Substitutions in a nanobody directed at a UspA domain protein

The target is a UspA domain protein from Sulfolobaceae.

Target sequence: MYKKLLVGYDGSEQARKALLHAIQLAKLHSSKVVAVEAIDSDHFVIEGYYREDHVKIKERIMAHTEDIKRISHEHGIDVEFKVARGPPDQVISKFAEEEDVDLIVLGTRGFKGLKKVFLGSVSSSVAERTKRPVLVVK

Starting nanobody sequence: QLQLVESGGGLVQAGGSLRLSCTASGSTFQMGWFRQGPGKEREFVASIDWFWDSTYYADSVKGRFTISRDNAKNTLYLQMNSLKSEDTAVYYCAANLYWSTRPTFDHWGKGTRVTVSS

A model of the two together, with the target as the first chain:
């Protein structure tokens, strides 16, 4: 029985589809849904991170927050949104372990989208990193 | 596991200054300082939000304490000036690994003791 579902989120259409599938599962199983987005800000720090880059990141996260609030309201399922610094595959896998999630739900690709692969690099890497069930939504 | 290690506490005369440091073993989104005086509950002192570039202070320390953060070193600072005897407390570093729409401080250091003598 799925009590806690984790969705990898980056604001992409594929991540929204993954979230919607997680919401449908949550309706069936009365699950808690948590969406997690990774910001690889260490790259910006190494390359001379500036206040302007923070503003763009903040704006993106606020937009994603509003998207998730809207989707949560439309479907009547509470969705918690969390953001962490680090590579997406590591952030998602670590969160899943720390929060003892029952299922990780991911899209096939994100912002950086790879058109020809069976799985995007993040979903592939998460599936290899974790022993927890992973559902990839195409 | 996130580790928070405070340093810089000690004995100081009233009117003096101290600088506390807290080093995190990994990246954080929100960090803050709390304190617990003798026989008192733990109380908020100051916080800084990586995301918003905002600082917040308890009324009792405004104008005397300054919080700052070195993101490259994952280190939080608290510059304490014009110290008073009522500032005597164990000072705790606190952090969140995640920015959240429902923020709480989930990780705590062991604390560093500050004693202000009159």
């Amino acid at each position: 029985m799925y009590k806690k579902l984790l969705v990898g989120y980056d604001g992409s259409e594929q991540a929204r589809k993954a979230l919607l599938h997680a919401i449908q599962l949550a309706k069936l199983h009365s699950s808690k849904v948590v969406a997690v987005e990774a910001i690889d800000s260490d790259h910006f720090v190494i390359e001379g991170y500036y206040r302007e880059d923070h503003v763009k990141i903040k704006e993106r996260i606020m937009a994603h927050t509003e998207d998730i609030k809207r989707i949560s309201h439309e479907h009547g399922i509470d969705v918690e949104f969390k953001v962490a610094r680090g590579p997406p595959d590591q952030v998602i896998s670590k969160f899943a372990e720390e929060e003892d999630v029952d299922l990780i739900v991911l899209g096939t690709r994100g912002f950086k989208g790879l058109k020809k692969v069976f799985l995007g690099s993040v979903s592939s890497s998460v599936a290899e990193r974790t022993k927890r069930p992973v559902l990839v939504v195409k | 596991q996130l580790q928070l290690v405070e340093s810089g506490g000690g004995l100081v005369q009233a009117g003096g200054s101290l600088r506390l440091s807290c080093t995190a073993s990994g990246s954080t989104f929100q960090m803050g300082w709390f304190r617990q005086g003798p026989g008192k509950e733990r109380e908020f002192v100051a916080s800084i939000d990586w995301f918003w570039d905002s600082t917040y202070y308890a009324d009792s320390v405004k104008g005397r304490f300054t919080i700052s953060r070195d993101n490259a070193k994952n280190t939080l600072y608290l510059q304490m000036n014009s110290l008073k005897s009522e500032d005597t407390a164990v000072y705790y570093c606190a952090a969140n690994l995640y920015w959240s729409t429902r923020p709480t401080f989930d990780h705590w250091g062991k604390g560093t003791r500050v004693t202000v003598s009159s």

All structures and changes in binding described here are computed predictions, not laboratory measurements.

The first step, W99Y in the binder, weakens predicted binding. W99 lies against target I61, F81 and V83 and pairs its backbone with that of V83, whereas the tyrosine variant cannot be placed reliably. The smaller ring probably covers this hydrophobic patch less well, and the starting sequence remains the working design.

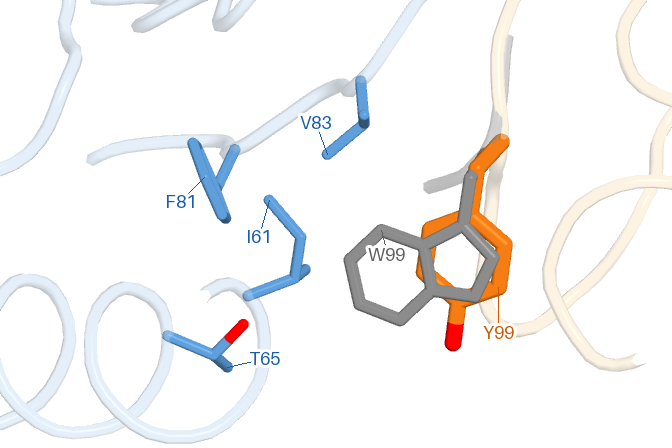
W99Y beside target I61, T65, F81 and V83, with the old side chain gray, the new one orange and target residues blue. Throughout, dashed lines are the polar contacts of just the one model drawn; the text counts only contacts that most of the models share.

F29M/F51L scores above the starting sequence and becomes the working design. M29 keeps the phenylalanine's contacts with target V83, A84 and R85. L51 retains target I61, gives up I39, I57 and K58, and moves its backbone hydrogen bond from K58 to H54. Binder W50 now reaches target I39 and F44, perhaps because leucine leaves more room, although neither substitution can be credited alone.

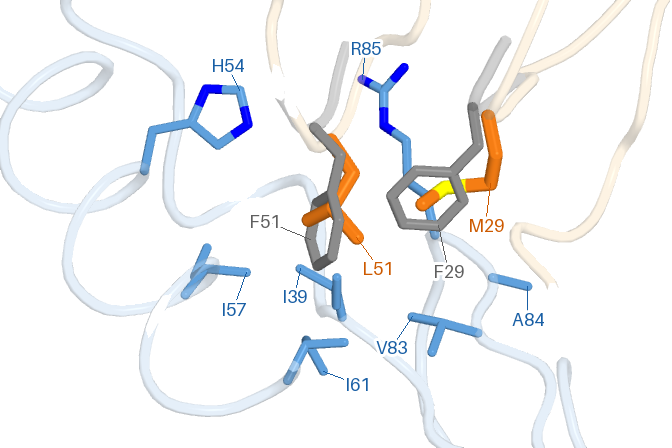
F29M/F51L among target I39, H54, I57, I61 and V83 to R85.

Y98W/S100Y is predicted to be severely damaging and is discarded. Y98 rests on target K82, A84 and F95, and S100 also meets K82. With both enlarged, no dependable binding mode emerges, suggesting that at least one site lacks space.

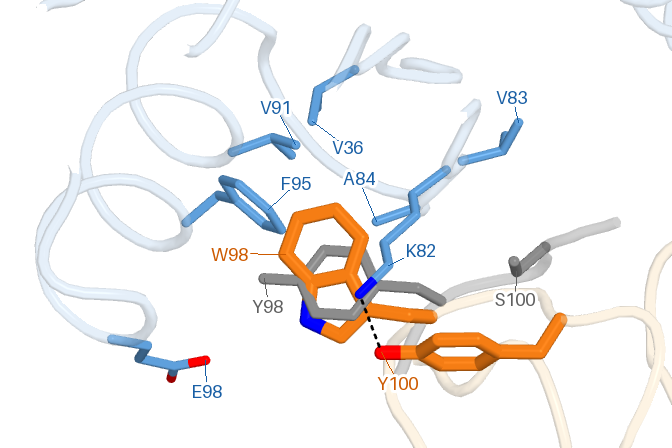
Y98W/S100Y near target K82, A84, F95 and E98.

With M29F/W52G/R102K, predicted binding is much weaker. The working design, which is retained, has M29 on target V83 to R85, W52 against target K58 and M62, and R102 in a salt bridge with target D78. The variant's placement is too uncertain to show which loss matters.

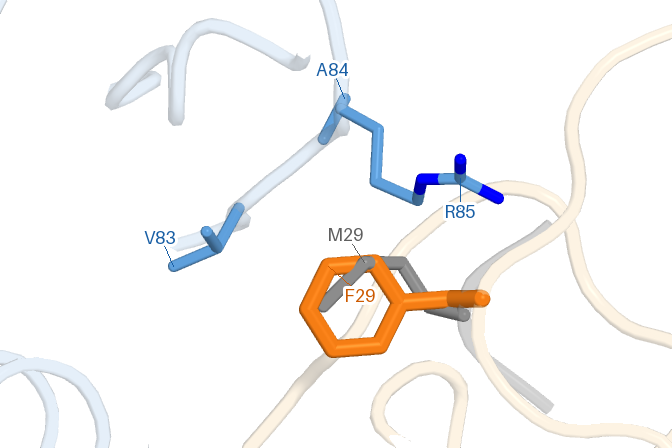
M29F beside target V83, A84 and R85.

S27E/M29Y scores about level with the working design and is not adopted. E27 turns a simple contact with target R85 into a salt bridge, while Y29 hydrogen-bonds to the R85 backbone but leaves V83. Binder W50 loses contact with target F44 and Y50 and a backbone hydrogen bond to H54, which may offset the gains.

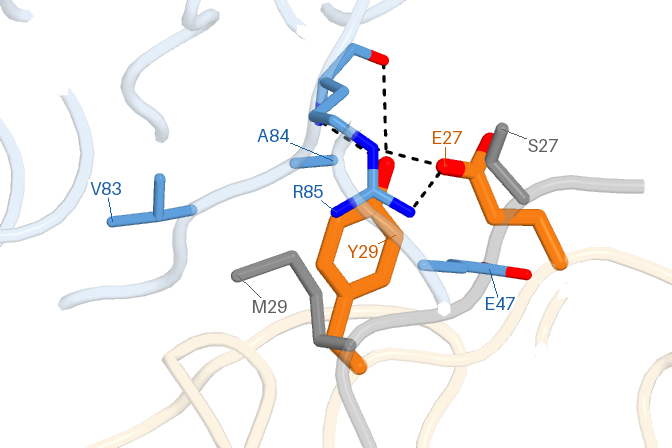
S27E/M29Y with target E47, V83, A84 and R85.

R102K alone is predicted to be tolerated, leaving the working design as it is. The arginine's salt bridge to target D78 disappears and the lysine finds no stable partner, so that bridge seems to contribute little.

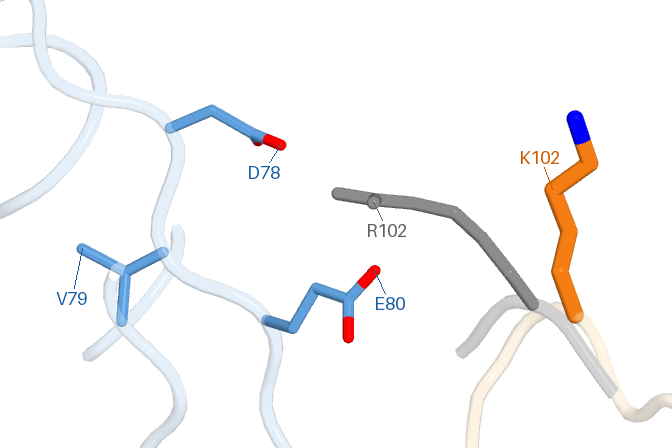
R102K near target D78, V79 and E80.

Predicted binding is stronger with W52G/L97D/R102K, and all three substitutions are carried forward. L97 only grazes the target, whereas D97 forms a salt bridge with K94 on a target helix. G52 gives up the contact with target M62, K102 trades target D78 for E80, and binder T101 gains a backbone pairing with target F81. The new charge pair is a plausible cause, though this step does not isolate it.

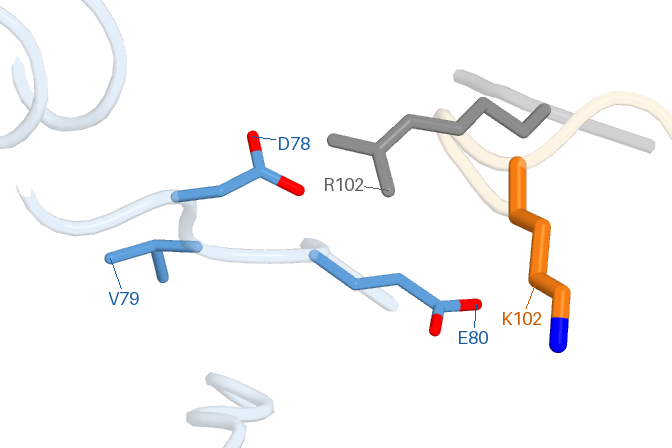
R102K, from W52G/L97D/R102K, with target D78, V79 and E80.

T101R scores below this working design and is dropped. T101 lies against target F81 and hydrogen-bonds to its backbone through both main chain and side chain, while arginine merely brushes target T65 and F81. A short side chain with a hydroxyl appears better suited to this strand.

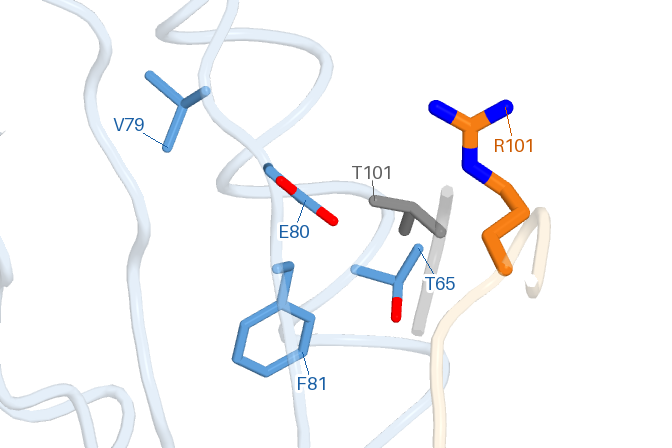
T101R beside target T65, V79, E80 and F81.

Y98F makes predicted binding far weaker, so tyrosine stays. The substitution removes only the hydroxyl from a ring lying on target K82, A84 and F95, yet the complex can no longer be modelled reliably. Binder Y98 hydrogen-bonds to target E98 in the starting design, but that bond is not evident in the working design, so the contacts do not explain the size of the loss.

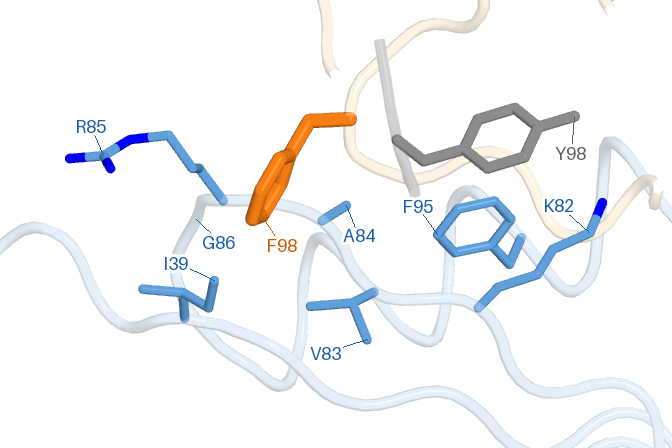
Y98F, laid onto the earlier design's pose, near target K82, A84 and F95.

D53E/D97S is predicted to be damaging and is set aside. E53 gains a salt bridge with target K58 where D53 has no steady partner, but S97 loses the bridge to target K94, and binder L51 shifts from target I61 to H54. The K94 pairing may be the more valuable, although the two effects are not separated.

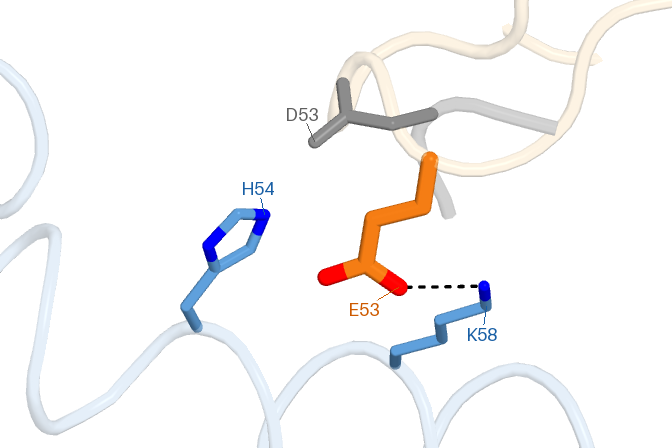
D53E with target H54 and K58.

M29Y/Y98W/T101V scores far below the working design and is not kept. M29 has only glancing contacts to lose, but tryptophan alters the ring facing target F95, and valine lacks the hydroxyl that T101 offers the backbone of target F81. Without a trustworthy model of the variant the cause stays open, though both variants containing Y98W fare very poorly.

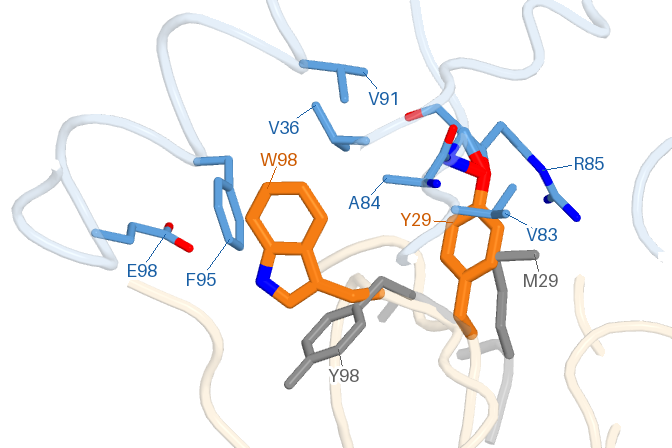
M29Y and Y98W near target V83 to R85, V91 and F95.

G52W is predicted to be advantageous and enters the working design. Glycine scarcely reaches target K58, whereas the restored tryptophan covers target M62, probably burying hydrophobic surface on that helix. Binder S27 also gains a hydrogen bond to target R85. This sequence differs from the neutral R102K variant only by L97D, which supports a benefit from the aspartate.

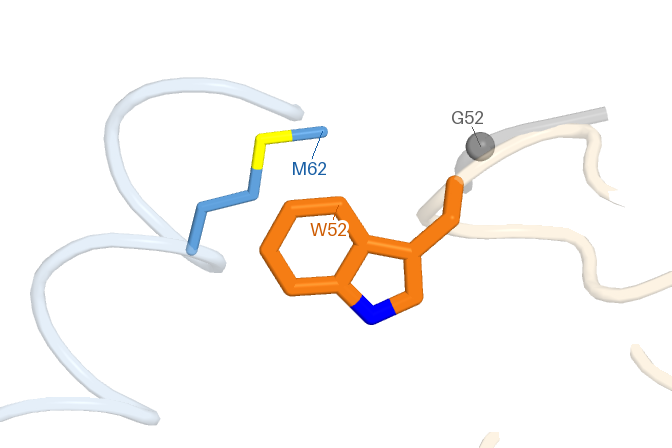
G52W beside target M62, with the old binder laid onto the new pose.

Q30G/W52G leaves predicted binding much weaker and is rejected. Position 52 loses target M62, and neighbouring L51 comes away from target I61 and M62. Neither glutamine nor glycine at position 30 contacts the target steadily, so any cost there is presumably indirect, perhaps through a more flexible loop.

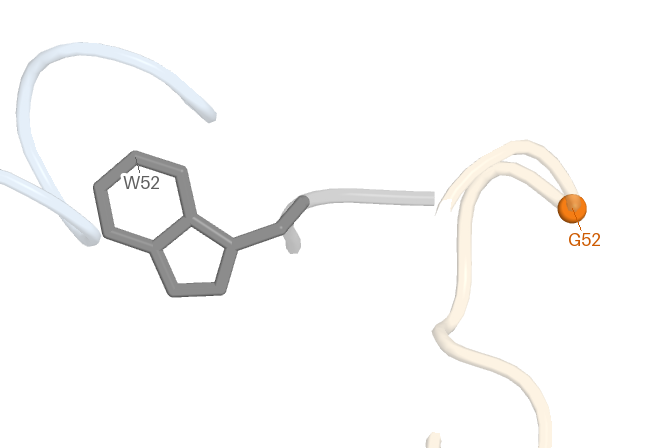
W52G, with the old binder laid onto the new pose and no target residue near enough to draw.

K102I leaves predicted binding essentially unchanged, and lysine is retained. K102 here forms a salt bridge with target D78 and leans on E80, while isoleucine keeps only the E80 contact. Once more, the bridge appears dispensable.

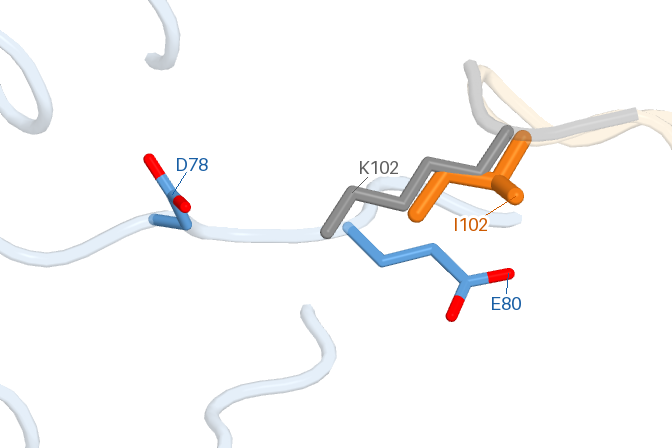
K102I with target D78 and E80.

S100Y/T101H/K102N scores far below the working design. It replaces the side chains that bond to target E80, the F81 backbone and D78, respectively, and yields no credible arrangement of the complex. Since position 102 tolerates other changes, the bulky rings at 100 and 101 are the likelier causes.

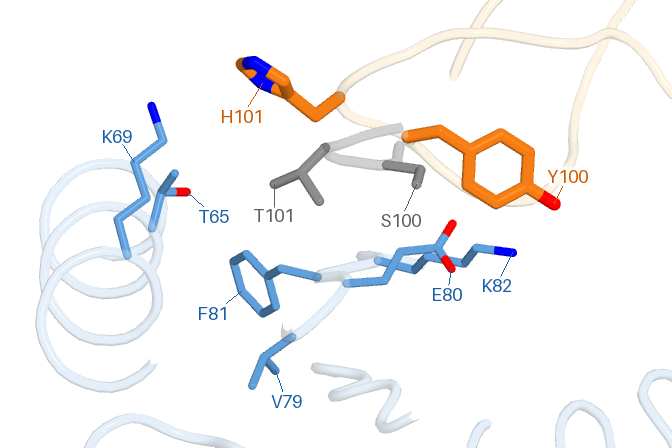
S100Y and T101H near target T65, K69 and V79 to K82.

The best design overall carries F29M/F51L/L97D/R102K. Its interface is modelled with confidence, and its predicted binding is far stronger than that of the starting nanobody.

Final sequence: QLQLVESGGGLVQAGGSLRLSCTASGSTMQMGWFRQGPGKEREFVASIDWLWDSTYYADSVKGRFTISRDNAKNTLYLQMNSLKSEDTAVYYCAANDYWSTKPTFDHWGKGTRVTVSS

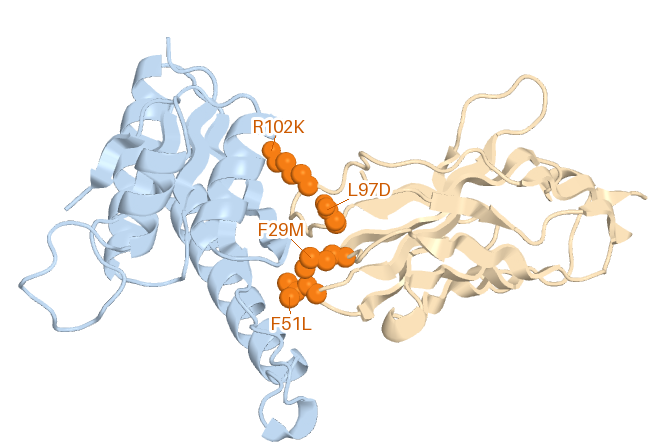
The final complex, with the target pale blue, the binder pale orange and the side chains that differ from the start as orange spheres.

The predictions favor a binder that follows the target strand from E80 to R85 while covering the helix that bears K58, I61 and M62. Along the strand, they favor tyrosine with its hydroxyl at binder position 98, tryptophan at 99, and the small hydrogen-bonding residues serine and threonine at 100 and 101, with the backbones of 99 and 101 paired to target V83 and F81. On the helix, binder W50, L51 and W52 supply hydrophobic contact, and elsewhere aspartate at 97 complements target K94.

Binder position 102 accepts arginine, lysine or isoleucine, and the variants that add salt bridges from 27 or 53 bring no net predicted gain. The changes to avoid are other aromatic residues at 98, a smaller ring at 99, bulky side chains at 101 and probably 100, and glycine at 52, particularly together with glycine at 30.